# Side-chain changes in a nanobody designed against a bacterial glutaredoxin

Target, bacterial glutaredoxin: MKKVTIYSRTGCHLCEIAIDKVKSVKNEFNFDLQIKLIDNSLDLEKEYGEQVPVIMIDDKVHDYWRVDLERFIEAIKS

Starting binder, a 116-residue nanobody (VHH): EVQLVESGGGLVQPGRSLTLSCAASGFTVSDAYMGWYRQAPGKQRELVAAIDDKEIYYADSVKGRFTISRDNAKNSIYLQMNSLRPEDTALYYCAAFIPSTPGFYWGQGTQVTVSS

Computed backbone of the complex, before any changes:
């Protein structure tokens, strides 16, 4: 079962869109989804703060800024 | 080797326009998610606009004033900046995410200064 992590920031519109896209396919595909806010972590802000949303699959970067759903589904199924 | 080279920055008066260009090499812009960031003094870089085959994004602060575009034949993207304000003063960076590598890349930046 794949682990999907989305690094997000409070008030981030692009982050909300990416999260909604990933949630929209969770009914059809089995994966674990974790949303991590970076707001209160200096380390996460330094690493991801300029690039949120950052979409990780099994701890590897999959997408930045937005989710390409076809590409995401392909990665989840492999 | 991936390179992003910005040009078109300069000093302009408030209310005027500028067009920024970013020439890409080492990859095809249609295979990437391309964007413009800006960094004002003392601030973190912020994503201003982005484009791929499916959608275009603009930050609220520039929506209606800035237009991102892509020219696949020239392997380039552009940022048309209209109705410029002093708060648009920043170093503007071209950025690209290339899903196939995957890799995230930055240009060197071009300075835009909006002042009377």
């Amino acid at each position: 079962m794949k682990k999907v992590t989305i690094y997000s920031r409070t008030g981030c519109h692009l982050c909300e869109i990416a999260i909604d896209k990933v949630k929209s396919v969770k009914n059809e595909f089995n994966f674990d989804l974790q949303i991590k806010l970076i707001d209160n972590s200096l380390d996460l802000e330094k690493e991801y703060g300029e690039q949120v949303p950052v979409i990780m699959i099994d701890d590897k970067v999959h997408d930045y800024w937005r989710v390409d759903l076809e590409r995401f589904i392909e990665a989840i199924k492999s | 080797e991936v390179q992003l080279v910005e040009s078109g920055g300069g000093l302009v008066q408030p209310g005027r326009s500028l067009t920024l260009s970013c020439a890409a090499s080492g990859f095809t812009v249609s295979d990437a998610y391309m964007g413009w960031y800006r960094q004002a003094p003392g601030k973190q870089r912020e994503l201003v606009a982005a484009i791929d085959d499916k959608e275009i994004y603009y930050a609220d602060s520039v929506k209606g004033r800035f237009t991102i575009s892509r020219d696949n034949a020239k392997n380039s993207i552009y940022l048309q900046m209209n109705s410029l304000r002093p708060e648009d003063t920043a170093l503007y960076y071209c950025a690209a995410f290339i899903p196939s590598t995957p890799g995230f890349y930055w240009g060197q930046g071009t300075q835009v200064t909006v002042s009377s």

The site centred on the target's Trp65 and Arg66, in a loop following the strand that ends at Tyr64. In the starting design, binder residues Tyr33, Tyr37, Leu47, Ala50, Ala95 and Phe104 surrounded Trp65. The binder's Phe97 lay against the strand, and its Pro99 met target Arg71 on a helix. Binder Arg45, Asp52, Lys54 and Glu55 formed salt bridges with target Glu50, Arg66, Asp68 and Lys21, respectively.

All structures and binding outcomes were computed, so they are plausible estimates and not measurements. Each step was applied to the incumbent, the best design up to that point, and compared with it. Numbering is sequential along each chain and follows no antibody scheme.

## 1. p.Tyr33Ile, p.Ile56Thr and p.Pro99Tyr

Benchmarked against the starting design, the variant with p.Tyr33Ile, p.Ile56Thr and p.Pro99Tyr ranked higher for predicted binding. In CDR1, Ile33 kept the packing against target Trp65 and Arg66 with a smaller side chain. In CDR3, Tyr99 still rested on target Arg71, but exchanged proline's backbone hydrogen bond to that residue for a hydrogen bond to Arg66. Position 56, in CDR2, had no lasting contact in either form.

Elsewhere, binder Tyr57 gained contact with target Arg66, and the salt bridge to target Lys21 disappeared. Binder Asp52 and Asp53 came near the similarly charged target Asp68. The comparison could not apportion credit among the changes, and all three passed into the new incumbent.

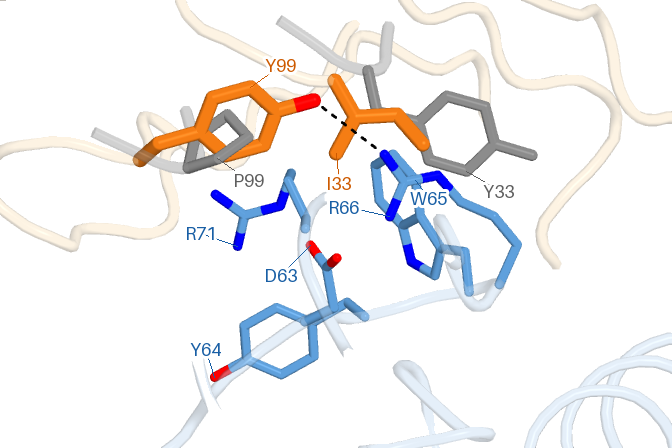
Close-up of p.Tyr33Ile and p.Pro99Tyr, with old side chains in gray, new ones in orange, and target residues including Trp65, Arg66 and Arg71 in blue. Throughout, dashed lines are the polar contacts of just the one model drawn; the text follows the consensus of the predictions, so the two can differ.

## 2. p.Phe97Met, p.Ile98Val and p.Gly103Ala

Once p.Phe97Met, p.Ile98Val and p.Gly103Ala were made in CDR3, the binder was predicted to grip far more loosely than the incumbent. Phe97 had covered the target strand from Val61 to Tyr64, whereas methionine reached only Asp63 and Tyr64. Positions 98 and 103 made no persistent contact before or after. Reduced coverage of the strand was a plausible cause, although this step did not isolate it.

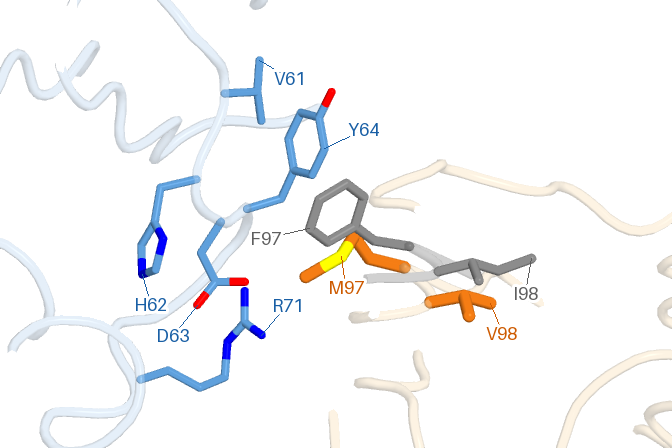
The changes p.Phe97Met and p.Ile98Val beside target Val61 to Tyr64 and Arg71.

## 3. p.Phe97Gly

The predicted consequence of p.Phe97Gly was greatly weakened binding. The variant could not be placed reliably on the target. Glycine removed the whole side chain that had lain along target Val61 to Tyr64, which probably cost both packing surface and loop rigidity.

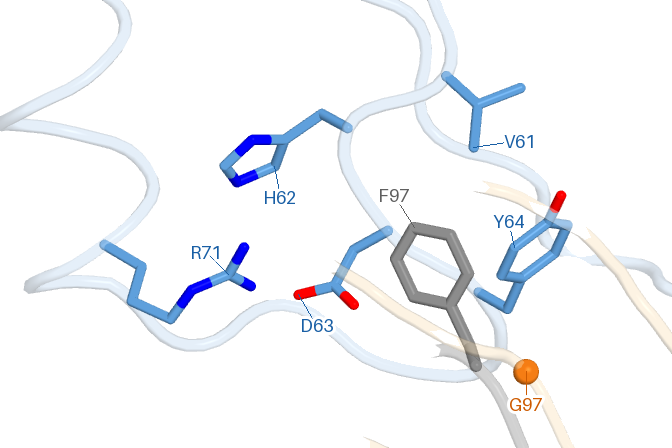
The change p.Phe97Gly with target Val61 to Tyr64 and Arg71.

## 4. p.Ala50Ser, p.Ala96Lys and p.Phe97Leu

Against the incumbent, the variant with p.Ala50Ser, p.Ala96Lys and p.Phe97Leu ranked far lower for predicted binding. Its bound arrangement was uncertain. Serine added polarity where CDR2's Ala50 had touched target Trp65, lysine added charge at a CDR3 position without steady contact, and leucine replaced the ring on the target strand. Any of these could have contributed.

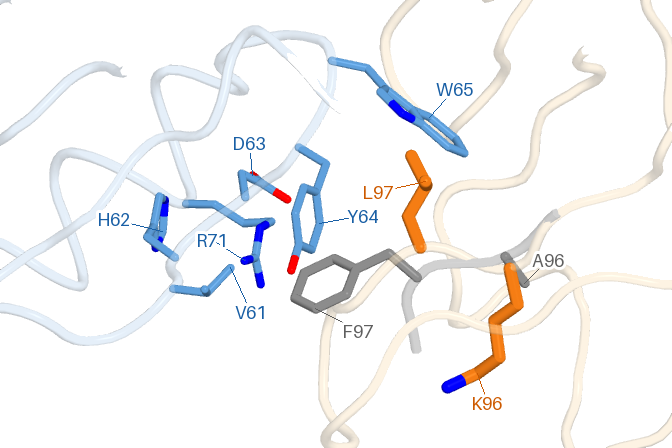
The changes p.Phe97Leu and p.Ala96Lys, laid onto the earlier design's pose, near target Val61 to Trp65 and Arg71.

## 5. p.Ile33Tyr

With p.Ile33Tyr in place, the binder was expected to hold the target far more loosely than the incumbent did. No dependable complex emerged. Tyrosine had packed against target Trp65 and Arg66 in the starting design, so its fit apparently depended on context. Alongside binder Thr56 and Tyr99, the compact isoleucine may have been easier to accommodate.

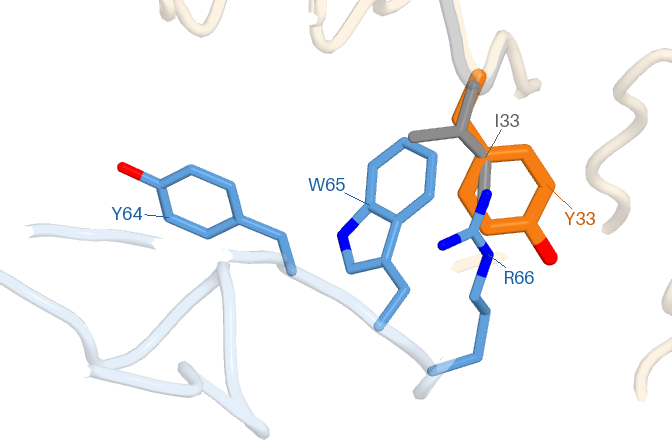
The change p.Ile33Tyr beside target Tyr64, Trp65 and Arg66.

## 6. p.Phe104Tyr

The computed consequence of p.Phe104Tyr was much weaker binding. Phe104, in CDR3, had nestled against target Gln51, Tyr64 and Trp65, but the variant had no well-defined placement. Tyrosine adds only a hydroxyl, which suggested that this spot lacked either room or a hydrogen-bond partner for it.

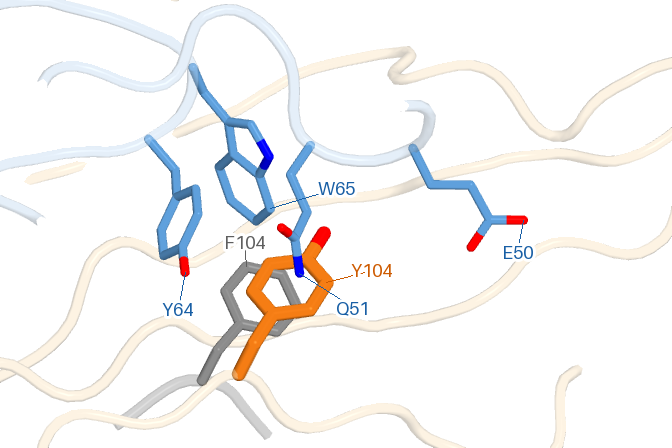
The change p.Phe104Tyr among target Glu50, Gln51, Tyr64 and Trp65.

## 7. p.Thr56Ile

Compared with the incumbent, the p.Thr56Ile variant ranked far lower for modelled binding. Neither residue touched the target consistently. Binder Glu55 regained its salt bridge with target Lys21, binder Asp52 no longer sat near target Asp68, and binder Ala95 lost contact with target Trp65. These shifts suggested an indirect effect through CDR2 but did not explain the size of the loss.

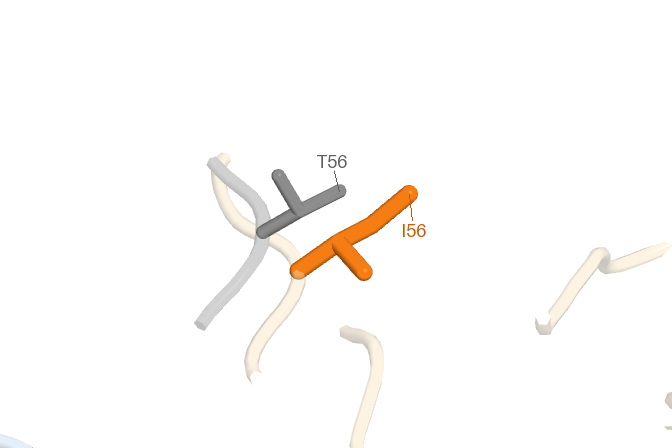
The change p.Thr56Ile, with no target residue close enough to be drawn.

## 8. p.Gly35Leu, p.Tyr57Ile and p.Phe97Met

Once p.Gly35Leu, p.Tyr57Ile and p.Phe97Met were made, the predicted grip was far looser than the incumbent's. The new contacts could not be assigned with confidence. Gly35, in CDR1, had only grazed target Trp65, and leucine may have crowded that ring. The other changes removed aromatic side chains that had rested on target Arg66 and on the strand, so no single cause stood out.

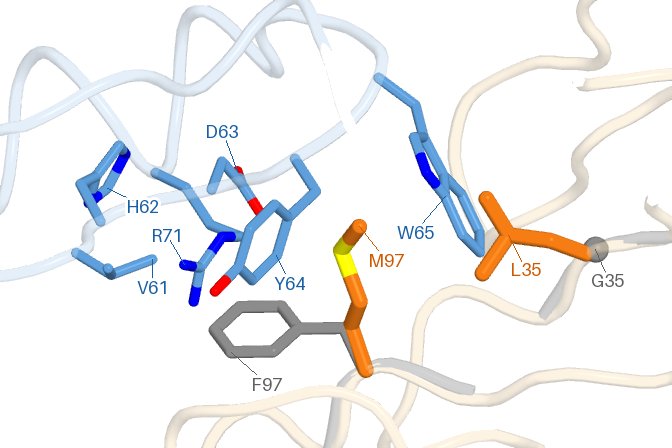
The changes p.Phe97Met and p.Gly35Leu, laid onto the earlier design's pose, with target Val61 to Trp65 and Arg71.

## 9. p.Ile33Lys

The predicted consequence of p.Ile33Lys was weakened binding. Lysine retained the packing on target Trp65, formed a salt bridge with Asp63, and hydrogen-bonded to the backbone of Tyr64 and Arg66. Meanwhile, target Arg66 lost the isoleucine's packing and switched its salt bridge from binder Asp52 to Glu55. The new polar contacts may not have repaid the cost of taking a charge out of water.

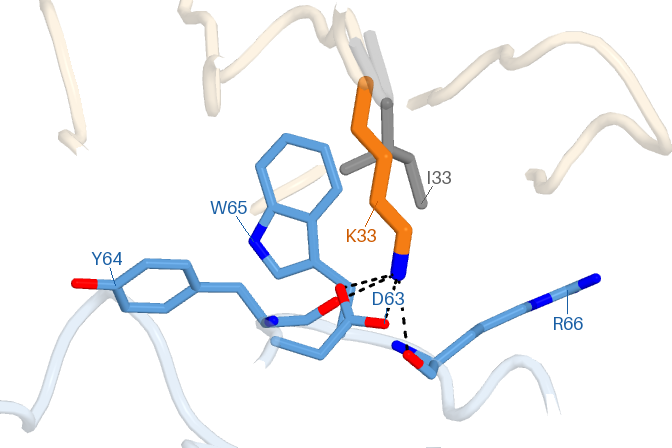
The change p.Ile33Lys with target Asp63, Tyr64, Trp65 and Arg66.

## 10. p.Phe97Met

Benchmarked against the incumbent, the p.Phe97Met variant ranked far lower for predicted binding. Contact with the target strand shrank to Tyr64 alone. Gains elsewhere, including binder Leu47 on target Leu14 and the salt bridge to target Lys21, did not compensate. This change was therefore harmful by itself, probably because a flexible chain could not replace the broad face of a ring.

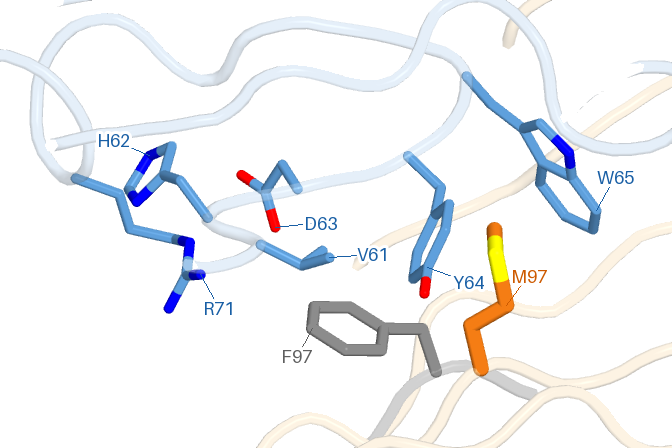
The change p.Phe97Met beside target Val61 to Trp65 and Arg71.

## 11. p.Ile33Val, p.Phe97Arg and p.Tyr99Asp

After p.Ile33Val, p.Phe97Arg and p.Tyr99Asp, the binder was expected to grip much less tightly than the incumbent. It found no reliable orientation. Valine shortened the side chain next to target Trp65, while charged residues replaced the rings facing the target strand and Arg71. Their separate effects could not be resolved.

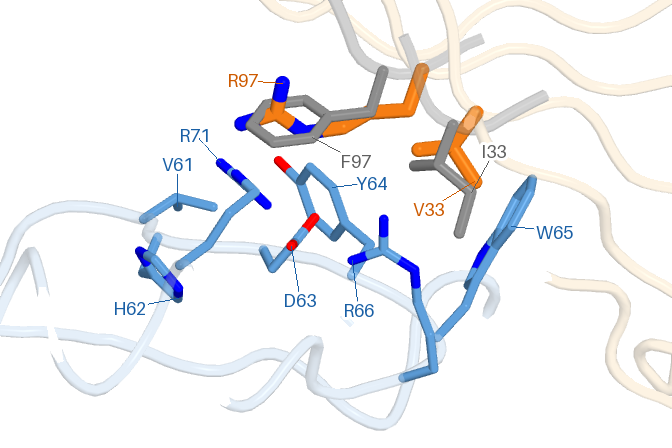
The changes p.Phe97Arg and p.Ile33Val with target Val61 to Arg66 and Arg71.

## 12. p.Tyr57Trp

The modelled consequence of p.Tyr57Trp was sharply weakened binding. This CDR2 tyrosine had leaned on target Arg66, whereas tryptophan lay against Leu14. The larger ring may have fitted poorly, but the switch of partners alone did not explain so large a loss.

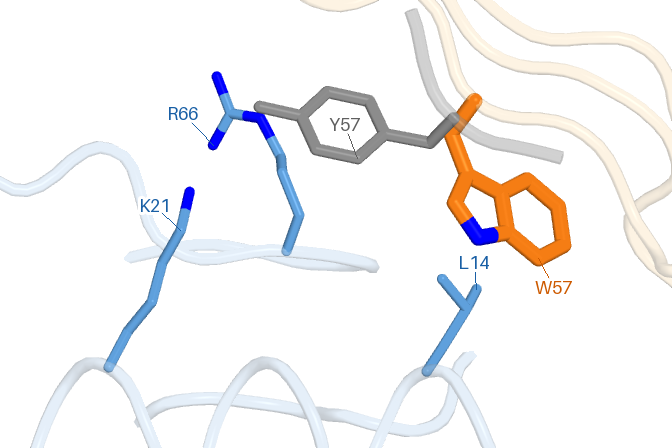
The change p.Tyr57Trp near target Leu14, Lys21 and Arg66.

## 13. p.Ile33Tyr, p.Phe97Met and p.Ile98Val

Relative to the incumbent, the variant with p.Ile33Tyr, p.Phe97Met and p.Ile98Val ranked far lower for computed binding. No trustworthy bound structure was obtained. The changes at position 33, beside target Trp65, and position 97, on the target strand, had each been damaging alone. The result thus said little about Val98.

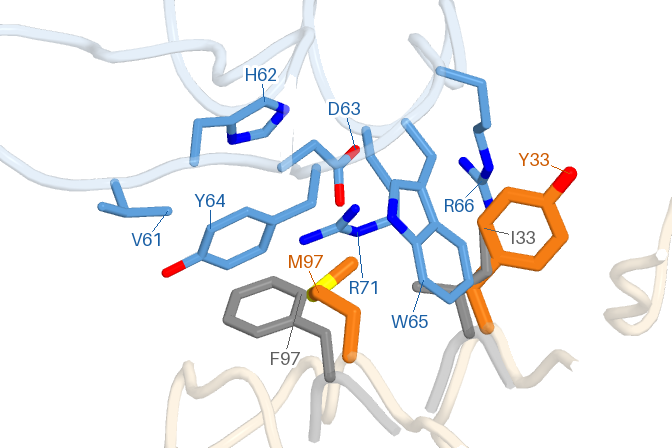
The changes p.Phe97Met and p.Ile33Tyr with target Val61 to Arg66 and Arg71.

## 14. p.Tyr99Ile

Once p.Tyr99Ile was made, the binder was predicted to hold on far more loosely than the incumbent. Isoleucine lost the hydrogen bond to target Arg66 and only brushed Arg71, while binder Phe97 lost contact with target Asp63. Tyrosine's reach and hydroxyl both seemed useful between the arginines. As in steps 7 and 10, the salt bridge to target Lys21 returned in a poorer design.

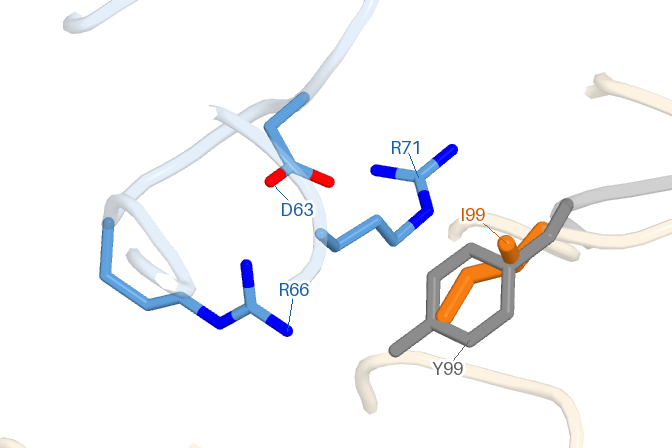
The change p.Tyr99Ile with target Asp63, Arg66 and Arg71.

## 15. p.Ile33Phe

The expected consequence of p.Ile33Phe was much weaker binding. Where isoleucine had packed against target Trp65 and Arg66, phenylalanine left the binder's placement uncertain. Together with step 5, this pointed to aromatic bulk, more than tyrosine's hydroxyl, as the difficulty in this background.

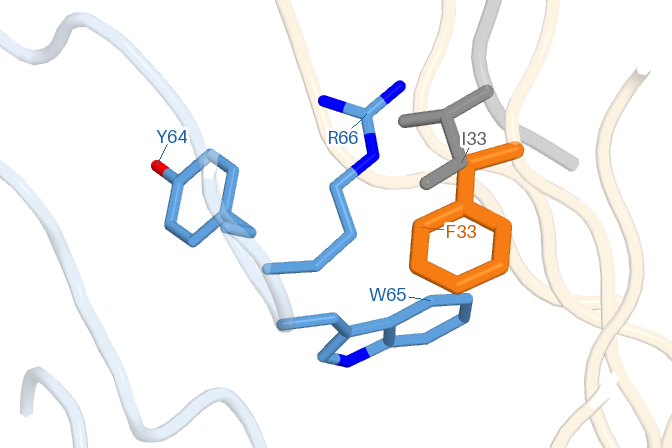
The change p.Ile33Phe beside target Tyr64, Trp65 and Arg66.

## 16. p.Ile98Val

Benchmarked against the incumbent, the p.Ile98Val variant ranked higher for predicted binding. Neither side chain made lasting contact with the target, so the contacts did not explain the gain. A smaller residue between binder Phe97 and Tyr99 may have helped CDR3 settle. Val98 was carried forward, and any benefit it offered in steps 2 and 13 had presumably been masked by the accompanying changes.

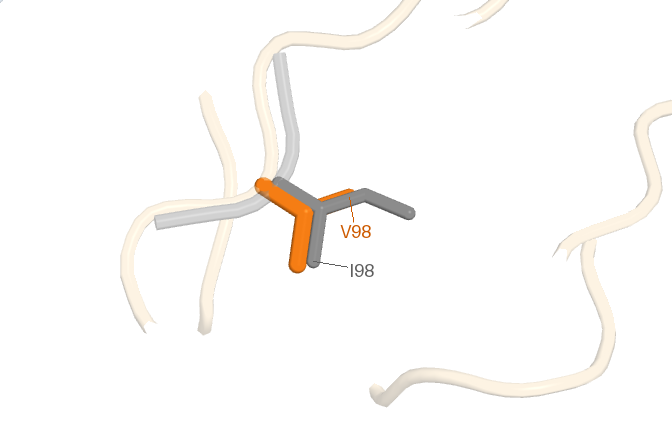
The change p.Ile98Val, with no target residue near enough to be shown.

## 17. p.Asp52Asn, p.Asp53Phe and p.Phe104Met

With p.Asp52Asn, p.Asp53Phe and p.Phe104Met in place, the predicted grip was far looser than that of the new incumbent. The complex could not be modelled with confidence. The CDR2 changes removed negative charges near target Asp68, but also the charge that had paired with Arg66. Methionine replaced the ring against target Gln51, Tyr64 and Trp65. Any relief of repulsion was apparently outweighed, though by which change remained unclear.

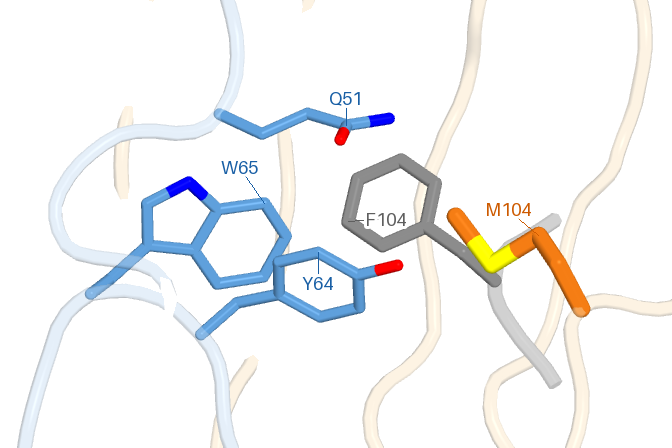
The change p.Phe104Met among target Gln51, Tyr64 and Trp65.

## 18. p.Ala50Phe

The predicted consequence of p.Ala50Phe was strengthened binding. Alanine had touched only target Trp65, whereas phenylalanine also reached Leu14 and Arg66. Binder Tyr57 gave up its contact with Arg66, and binder Asp53 no longer lay near target Asp68. The ring probably filled space that the methyl group had left empty, burying more nonpolar surface. This variant became the incumbent.

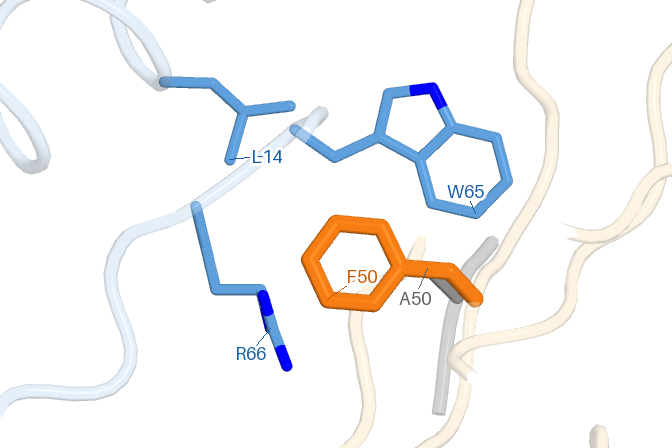
The change p.Ala50Phe with target Leu14, Trp65 and Arg66.

## 19. p.Tyr99Asp

Against that incumbent, the p.Tyr99Asp variant ranked far lower for predicted binding. Aspartate formed a salt bridge with target Arg71, but lost tyrosine's packing on that residue and its hydrogen bond to Arg66. A complementary charge appeared to be a poor substitute for a side chain that engaged both arginines.

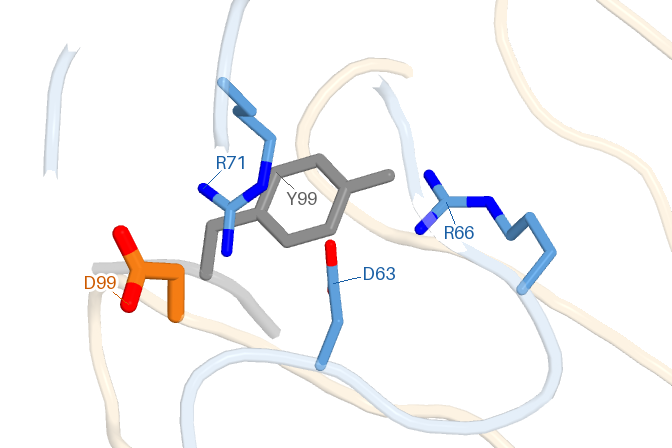
The change p.Tyr99Asp with target Asp63, Arg66 and Arg71.

## The resulting design

The best design came from step 18 and carried p.Tyr33Ile, p.Ala50Phe, p.Ile56Thr, p.Ile98Val and p.Pro99Tyr. It ranked far above the start for predicted binding, and its interface was modelled with confidence.

Final sequence: EVQLVESGGGLVQPGRSLTLSCAASGFTVSDAIMGWYRQAPGKQRELVAFIDDKETYYADSVKGRFTISRDNAKNSIYLQMNSLRPEDTALYYCAAFVYSTPGFYWGQGTQVTVSS

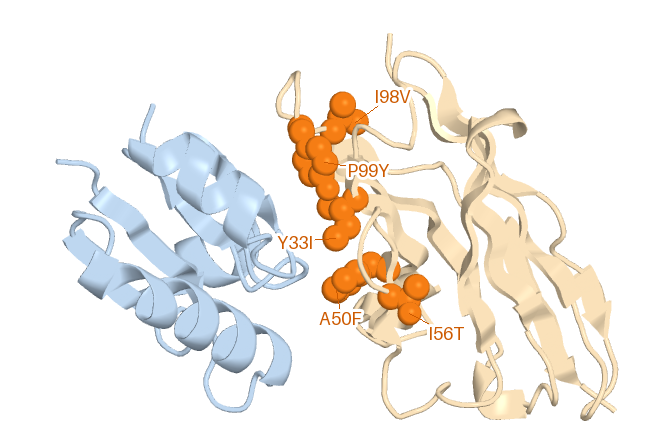
The whole final complex, with the target in pale blue, the binder in pale orange, and side chains that differ from the start as orange spheres.

## What this target wants from a binder

The predictions favored close, largely nonpolar packing around target Trp65, with size matched to each binder position. Position 33 did best with isoleucine, position 50 gained from phenylalanine, and position 104 preferred phenylalanine to tyrosine. Binder Tyr37, Leu47 and Ala95 completed this enclosure but were never varied.

In CDR3, the predictions also favored Phe97 along target Val61 to Tyr64, and Tyr99 between target Arg66 and Arg71. Binder Thr56 and Val98 were preferred to isoleucine despite having no steady contact. Salt bridges joined binder Arg45 to target Glu50, Asp52 to Arg66, and Lys54 to Asp68 and Glu70, although none was tested in isolation.

The predictions argued against removing the ring at binder position 97 or 99, placing an aromatic residue or lysine at 33, adding a hydroxyl at 104, or enlarging Tyr57 to tryptophan. They also disfavored trading well-fitted packing for a new salt bridge.